# Antibody Fv changes against the βIII-spectrin CH domain

The target was the calponin-homology (CH) domain of human spectrin beta chain, non-erythrocytic 2.

Target sequence (residues written without a prefix): AVQKKTFTKWVNSHLARVTCRVGDLYSDLRDGRNLLRLLEVLSGEILPKPTKGRMRIHCLENVDKALQFLKEQKVHLENMGSHDIVDGNHRLTLGLVWTIILRFQ

Starting Fv (heavy chain H: and light chain L:, each numbered sequentially): VH: QVQLVQSGAEVKKPGASVKVSCKASGYTFTRYIMNWMRQAPGQGLEWMGWIIVLFDVPTYADKFQGRVTFTLDTSISTAYMELSRLRSDDTAVYYCARSEHVASIYFDYWGQGTLVTVSS VL: DVVMTQSPLSLPVTLGQPASISCRSSQSVTDKGGRSYLHWYLQKPGQSPQLLIYLGSNRASGVPDRFSGSGSGTDFTLKISRVEAEDVGVYYCMQDDQTPLTFGQGTKLEIK

Structure prediction before any mutation:
Amino acid sequence: AVQKKTFTKWVNSHLARVTCRVGDLYSDLRDGRNLLRLLEVLSGEILPKPTKGRMRIHCLENVDKALQFLKEQKVHLENMGSHDIVDGNHRLTLGLVWTIILRFQ
Amino acid sequence: QVQLVQSGAEVKKPGASVKVSCKASGYTFTRYIMNWMRQAPGQGLEWMGWIIVLFDVPTYADKFQGRVTFTLDTSISTAYMELSRLRSDDTAVYYCARSEHVASIYFDYWGQGTLVTVSS
Amino acid sequence: DVVMTQSPLSLPVTLGQPASISCRSSQSVTDKGGRSYLHWYLQKPGQSPQLLIYLGSNRASGVPDRFSGSGSGTDFTLKISRVEAEDVGVYYCMQDDQTPLTFGQGTKLEIK
């Protein structure tokens, strides 16, 4: 709970620059859109545009774009796949955010 | 080499406080989580909580909430645990231990332990 | 709180023979993906605990391959294929599926 609050504040401090906000970290990263926006803000690079749609396959595609970008940035993502984030796995969602924090902060 | 070196043994009276230090070396202090455990004489291990060093954000086990405080001095790579209103059943060896990742907490390096004896 | 129960609490073993230590949790510590949040430590006499096995079955750096971890859900086992003199100490399992992090009560391994 404390980690969720702390990590959400950190994420929102960066997303504010693009007028985006995460309310619930575990549900609001599931579709990959906020994740892609966050990585663009942090890296200063342009990432692939999000696939439109709300179906699971669209969410998987968007999260995969984000994870692939992180792999290109030499970030180690052991034991994590796009499905873990799309399914809202609390522990692995926090783990992904922690990895992003360590890489870009 | 990763090393966690703790402060020396302490003898305290009931009602006092104790502050144990844990100096880290051999790794980037801010990239890890510091955990605190204790072990009463002849007993098993008990987790007291952790602190996310990068953010200076502690989490305390409910049993210790209100009596324990975790603090940091990152300029000297040192974590502190302070336990207040000591009772005789707080007599234990206190350990710091680091963990790497929030997704899975396990302790790869431990300090040598600090014996705190609480006696009237 | 998740209660971790070890058995046996005392384990005398003849040098060179196998040893097995059980750890049971009061609720599953394995997630839907099959990841087990269960770890093993050895505390040798007069020493701090040291990590042996993490995430159910992964050996920590420097841990000999005679140590192995297995199990899932609520039932986990640490095995030593051939006990050596330096294996003497107290073995603890620990879960990090939920806070508070909790340890088993320990298994004291001794040479007969």

All structures and binding effects here were predicted by a model, and experiments might show something different.

## H:Phe55 to Val, L:Gln98 to Glu

Val replaced H:Phe55, whose ring nestled among Thr6, Phe7, Trp10, Trp98 and Ile101, and Glu replaced L:Gln98, which grazed Arg91. The mutant was a far poorer predicted binder. H:Val55 only brushed Gln105, and H:Val102 lost Phe7 and Leu94. Since L:Glu98 stayed peripheral, emptying the aromatic pocket was the likelier cause.

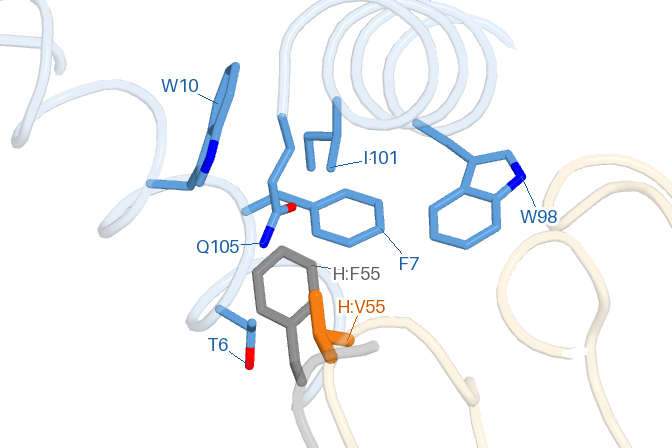
H:Phe55 to Val, with the old side chain gray, the new one orange, and target residues including Phe7, Trp10 and Trp98 blue. Each close-up shows one of several predicted models, with close polar atoms joined by dashes; the text counts only contacts that most of the models share.

## H:Ile52 to Met, H:Thr59 to Ile

H:Ile52, resting against Gln3 and Trp98, became Met, while H:Thr59, just within reach of Val2, became Ile. Predicted binding was about the same. H:Met52 traded Trp98 for Thr6 and Phe7, and H:Ile59 met Val2 and Gln3. Packing lost at H:Leu54 and H:Ala103 may have offset these additions.

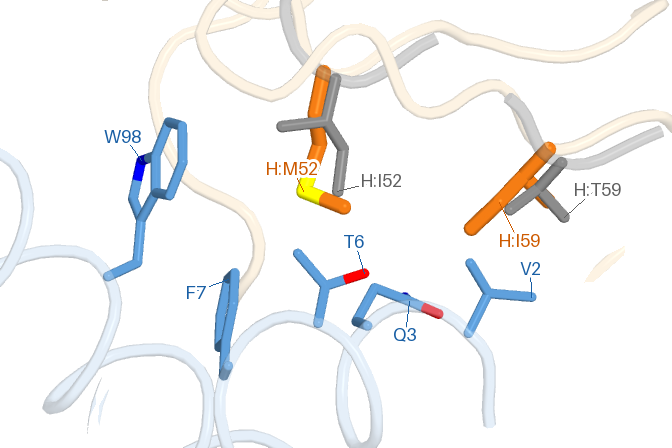
H:Ile52 to Met and H:Thr59 to Ile, beside Val2, Gln3, Phe7 and Trp98.

## H:Phe55 to Leu, L:Arg35 to Phe

The pocket-filling H:Phe55 became Leu, and L:Arg35, which formed a salt bridge with Asp84 and touched Leu92, became Phe. A large predicted loss followed. The Fv shifted, leaving H:Leu55 against Ile101 and Gln105, and L:Phe35 against Arg91. Losing either the aromatic packing or the salt bridge could have been responsible.

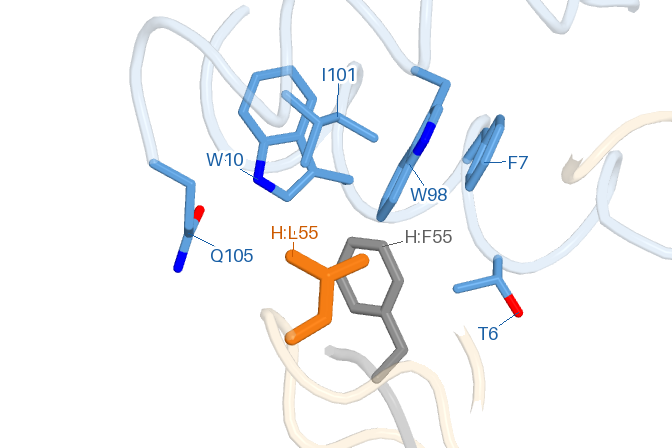
H:Phe55 to Leu, with Phe7, Trp10, Trp98, Ile101 and Gln105.

## H:Phe55 to Lys, H:His101 to Phe

Lys took the place of H:Phe55 in the pocket. Phe replaced H:His101, which lay against Gly95 and Trp98 and hydrogen-bonded to Thr99. This mutant was far inferior by the score. In a shifted pose, H:Lys55 retained only Trp98, and H:Phe101 moved to His76, Leu77 and Glu78. The nonpolar pocket probably could not accommodate a charge.

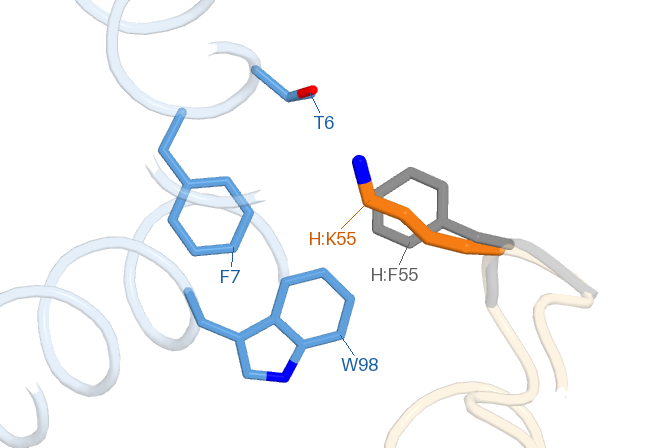
H:Phe55 to Lys near Thr6, Phe7 and Trp98, with the old binder overlaid on the new pose.

## H:Arg31 to Leu, L:Asp97 to Glu

H:Arg31 touched Leu102 and hydrogen-bonded to its backbone, while L:Asp97 had a backbone hydrogen bond with Arg91. Changing them to Leu and Glu left predicted binding essentially level. H:Leu31 kept the packing without the hydrogen bond, and L:Glu97 added a salt bridge to Arg91, perhaps an even trade.

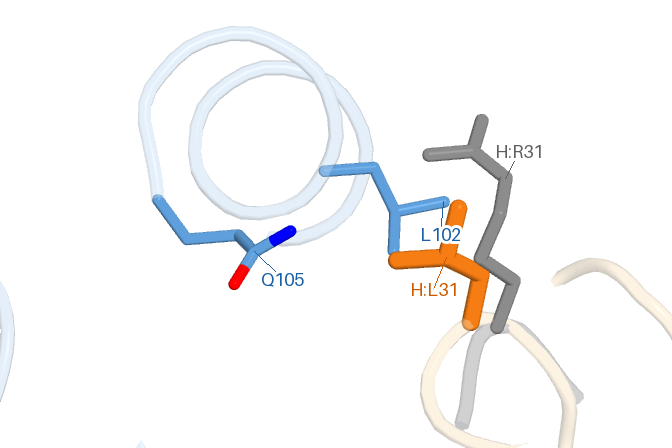
H:Arg31 to Leu, beside Leu102 and Gln105.

## H:His101 to Tyr, H:Ala103 to Trp

Tyr replaced H:His101, the partner of Thr99, and Trp replaced H:Ala103, which held Arg91 through packing and a backbone hydrogen bond. The result was a poorer predicted binder. H:Trp103 added Leu92 and Gly95, but H:Tyr101 merely skimmed Glu78, and H:Glu100 lost its backbone bond to Trp98. The bulkier rings may have pried this loop from the helix.

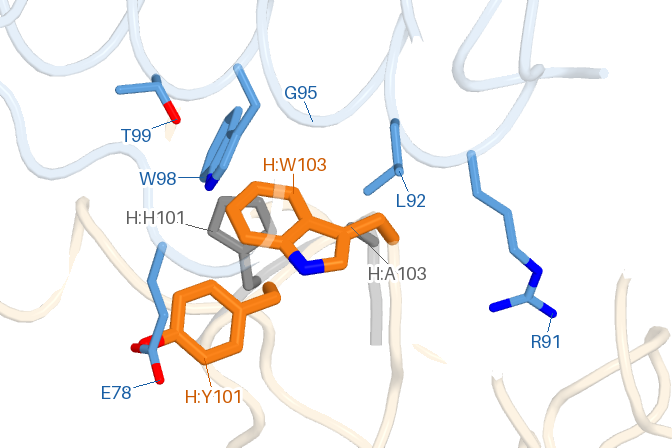
H:His101 to Tyr and H:Ala103 to Trp, with Glu78, Arg91, Gly95 and Trp98.

## H:His101 to Asn, H:Ala103 to Tyr

The same residues, lying along the helix from Arg91 to Thr99, became Asn and Tyr. This was probably a predicted loss. H:Asn101 hardly reached Trp98, while H:Tyr103 spread over Arg91, Leu92 and Gly95. The wider coverage may not have repaid the missing histidine contacts.

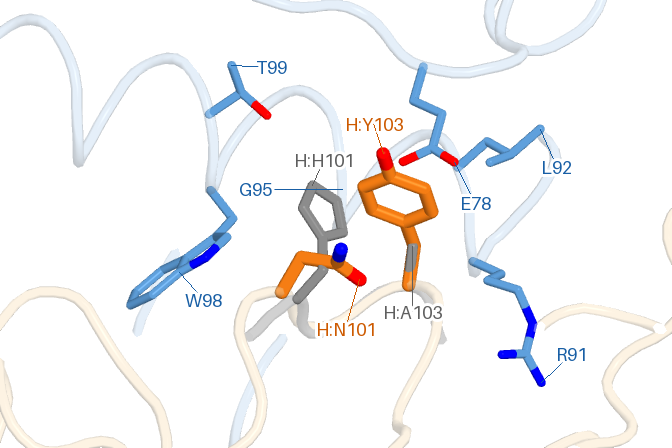
H:His101 to Asn and H:Ala103 to Tyr, with Arg91, Leu92, Trp98 and Thr99.

## H:Leu54 to Asp, H:Ala103 to Trp

H:Leu54, which leaned on Trp98 and Gln105, became Asp, and H:Ala103, beside Arg91, became Trp. By the score, the mutant was far inferior. It could not be placed reliably on the target, so its contacts were unknown. H:Trp103 had allowed a defined pose earlier, which cast suspicion on putting a carboxylate beside Trp98.

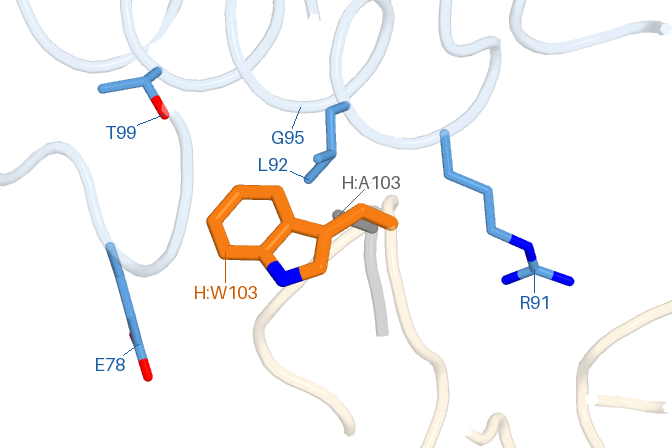
H:Ala103 to Trp, with Arg91, Leu92 and Gly95.

## H:Val102 to Thr, H:Ala103 to Tyr, L:Tyr37 to Phe

Thr replaced H:Val102, which sat among Phe7, Leu94 and Trp98. H:Ala103 and L:Tyr37, both against Arg91, became Tyr and Phe. Together they gave a predicted loss. Both rings kept Arg91, but H:Thr102 left Leu94 and hydrogen-bonded to Gln3. A hydroxyl plausibly suited that greasy patch less than a methyl, though the changes were not separated.

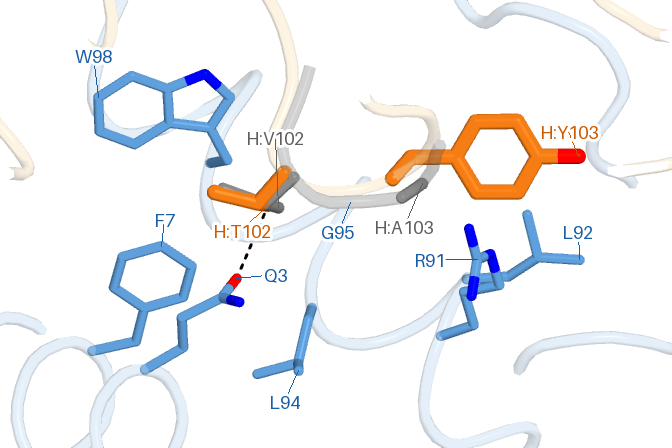
H:Val102 to Thr and H:Ala103 to Tyr, with Gln3, Phe7, Arg91 and Leu94.

## H:Val53 to Ile, H:Glu100 to Val, L:Asp97 to Phe

H:Val53, with no lasting target contact, became Ile. H:Glu100 and L:Asp97, backbone-bonded to Trp98 and Arg91 respectively, became Val and Phe. The score hardly moved. H:Ile53 remained uninvolved and both bonds survived, presumably because they did not require a particular side chain.

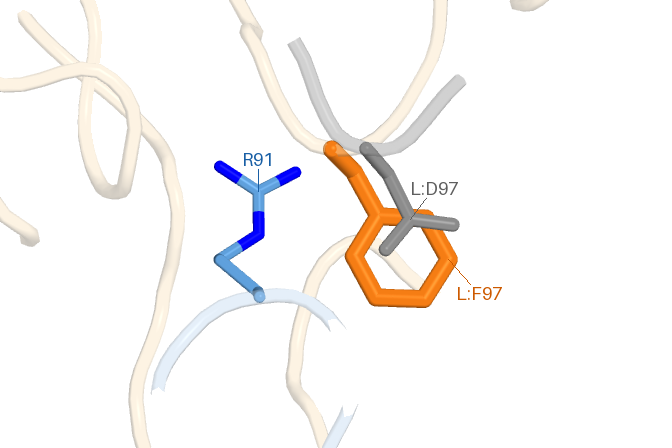
L:Asp97 to Phe, beside Arg91.

## H:Ile52 to Met, H:Ala103 to Asp

Met replaced H:Ile52 at Gln3 and Trp98, and Asp replaced H:Ala103 at Arg91. The mutant was a poorer predicted binder. H:Met52 again reached Thr6 and Phe7. H:Asp103 added Leu92 and Gly95 but formed no salt bridge with Arg91, so an unpaired charge against nonpolar surface was the likely cost.

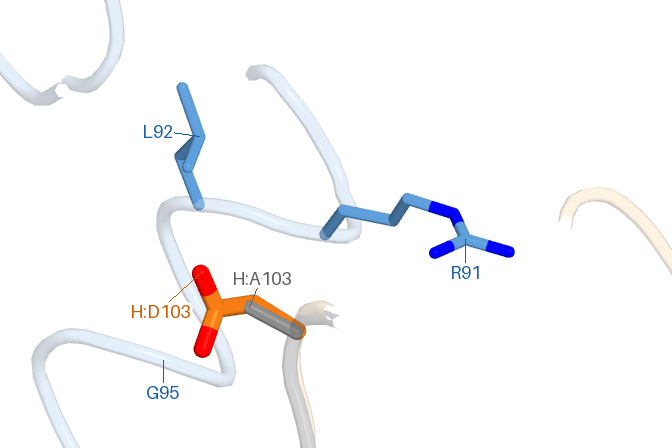
H:Ala103 to Asp, with Arg91, Leu92 and Gly95.

## H:Ile52 to Met, H:His101 to Asn, L:Asp97 to Phe

This mutant combined Met for H:Ile52 (at Gln3 and Trp98), Asn for H:His101 (at Gly95, Trp98 and Thr99) and Phe for L:Asp97 (at Arg91). It was a better predicted binder and replaced the starting Fv as the working design. H:Met52 lay along Gln3, Thr6 and Phe7, H:Asn101 made only glancing contacts, and L:Phe97 kept the backbone bond. Flexible Met may have fitted that helix better, but each change had appeared before without a gain, and the contacts did not explain the combination.

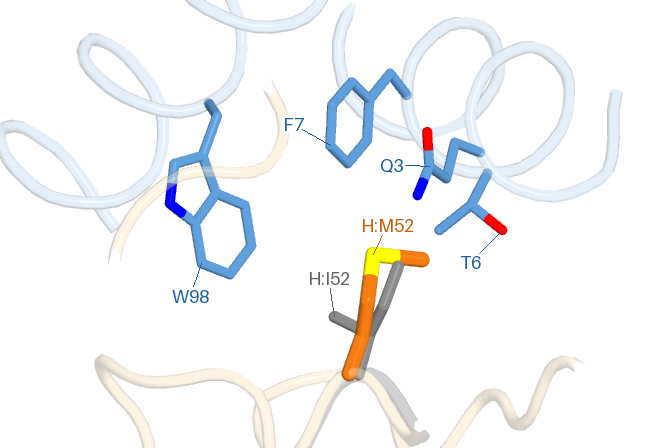
H:Ile52 to Met, with Gln3, Thr6, Phe7 and Trp98.

## H:Met52 to Ile, H:Glu100 to Val, L:Lys32 to Ser

H:Met52, against Gln3, Thr6 and Phe7, reverted to Ile. H:Glu100, bonded to Trp98, became Val, and the noncontacting L:Lys32 became Ser. By the score, this was inferior to the working design. H:Ile52 regained Trp98 but gave up Thr6 and Phe7, and H:Val100 lost the backbone bond this time. Either could have mattered.

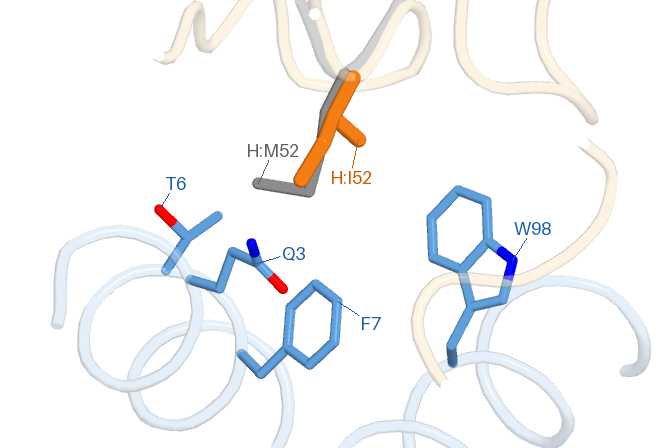
H:Met52 to Ile, with Gln3, Thr6, Phe7 and Trp98.

## H:Leu54 to Ile, H:Val57 to Leu

H:Leu54, on Trp98 and Gln105, became Ile, and H:Val57, on Val2, became Leu. There was no clear predicted change, and neither was kept. H:Ile54 held the same partners, while H:Leu57 picked up Thr6 as H:Met52 released it. These conservative changes seemed mainly to redistribute packing.

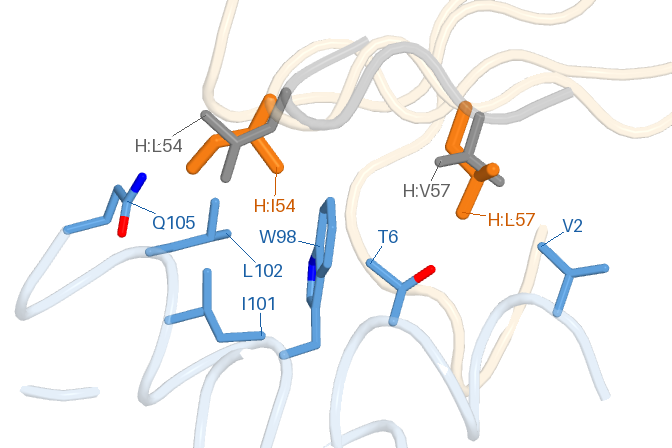
H:Leu54 to Ile and H:Val57 to Leu, with Val2, Thr6, Trp98 and Gln105.

## H:Ser104 to Val, L:Gly33 to Arg

Val replaced H:Ser104, which grazed Arg91, and Arg replaced L:Gly33, which had no regular partner. A slight predicted gain carried both into the working design. H:Val104 stayed marginal, whereas L:Arg33 hydrogen-bonded to His83 and formed salt bridges with Asp84 and Asp87. Reaching this acidic patch probably helped, perhaps tempered by repulsion from the target's nearby Arg56.

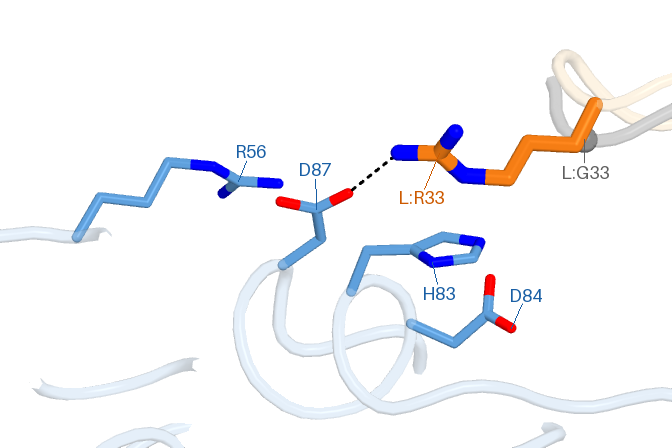
L:Gly33 to Arg, with Arg56, His83, Asp84 and Asp87.

## L:Asn58 to Lys, L:Leu101 to Pro

Neither L:Asn58 nor L:Leu101 consistently touched the target. With Lys and Pro in their places, the mutant was a better predicted binder and became the working design. L:Lys58 formed a salt bridge with Glu78, the likeliest source of the gain. L:Pro101 made no lasting contact, although it might have helped by stiffening its loop.

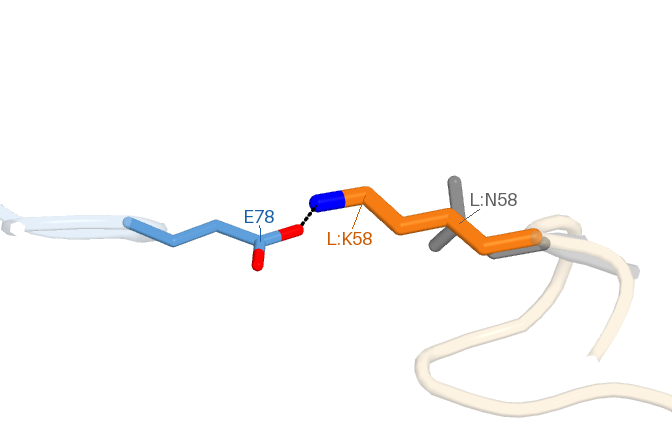
L:Asn58 to Lys, beside Glu78.

## H:Met52 to Tyr, L:Arg35 to Tyr, L:Leu55 to Thr

Tyr replaced both H:Met52, along Gln3, Thr6 and Phe7, and L:Arg35, which touched Asn79 and paired with Asp84. L:Leu55, at the fringe of Asn79, became Thr. The predicted loss was large. H:Tyr52 and L:Tyr35 hydrogen-bonded to Gln3 and Asn79 respectively, but the salt bridge disappeared, H:Ile33 and H:Asn101 lost Trp98, and H:Val102 lost Phe7. Crowding of the core and the missing charge may both have contributed.

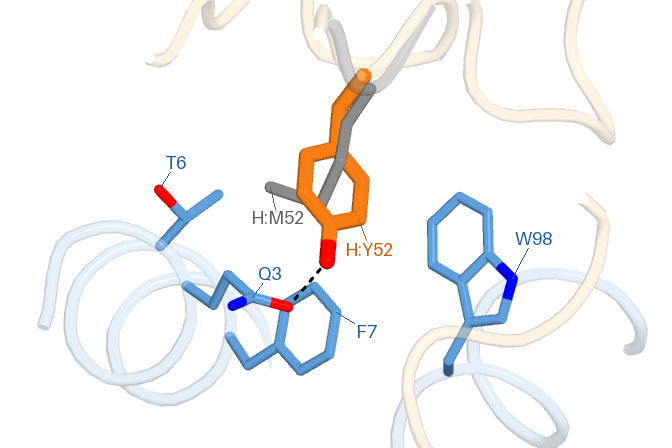
H:Met52 to Tyr, with Gln3, Thr6, Phe7 and Trp98.

## H:Glu100 to Tyr, H:Asn101 to Met

H:Glu100 had a backbone bond with Trp98, and H:Asn101 rested against the same residue. Changing them to Tyr and Met made a poorer predicted binder. H:Tyr100 kept the bond and added Leu102, but H:Met101 scarcely met Trp98, and L:Asp96 lost its salt bridge with Arg91. The larger side chains may have disturbed the neighboring loops.

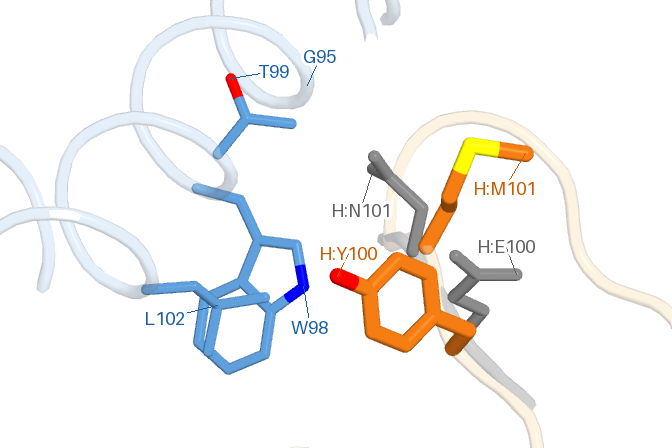
H:Glu100 to Tyr and H:Asn101 to Met, with Gly95, Trp98, Thr99 and Leu102.

## The final design

The best design carried H:Ile52 to Met, H:His101 to Asn, H:Ser104 to Val, L:Gly33 to Arg, L:Asn58 to Lys, L:Asp97 to Phe and L:Leu101 to Pro. It was a far better predicted binder than the starting Fv.

Final sequence: VH: QVQLVQSGAEVKKPGASVKVSCKASGYTFTRYIMNWMRQAPGQGLEWMGWIMVLFDVPTYADKFQGRVTFTLDTSISTAYMELSRLRSDDTAVYYCARSENVAVIYFDYWGQGTLVTVSS VL: DVVMTQSPLSLPVTLGQPASISCRSSQSVTDKRGRSYLHWYLQKPGQSPQLLIYLGSKRASGVPDRFSGSGSGTDFTLKISRVEAEDVGVYYCMQDFQTPPTFGQGTKLEIK

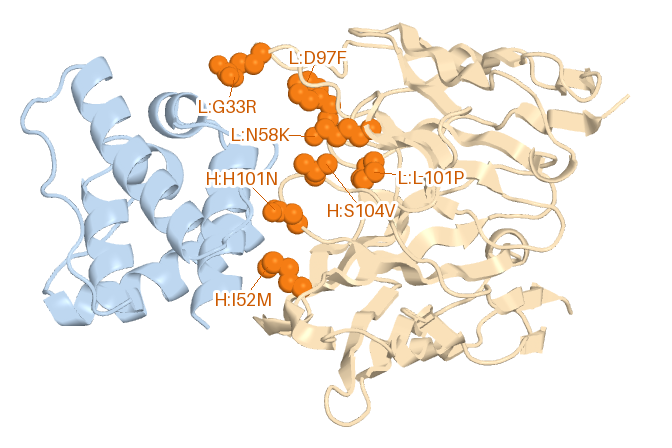
The final complex, with the target pale blue, the binder pale orange and the changed side chains as orange spheres.

## What the predictions favored

The predictions favored a nonpolar heavy-chain core around Phe7 and Trp98: an aromatic ring at H:Phe55, a compact aliphatic residue at H:Val102, Leu or Ile at H:54 and, in combination with other changes, flexible Met at H:52. Backbone hydrogen bonds from H:Glu100 to Trp98, and from H:Ala103 and L:Phe97 to Arg91, supported that core, with varied side chains tolerated at L:97.

On the light chain, they favored complementary charges, with L:Arg33 and L:Arg35 facing Asp84, L:Lys58 facing Glu78, and L:Asp96 facing Arg91.

The changes to avoid, all judged in combinations, were removing the H:Phe55 ring or the L:Arg35 charge, placing polar or charged groups at H:54 or H:102, enlarging H:Ala103, and introducing Tyr at H:52 or Phe, Tyr or Met at H:101.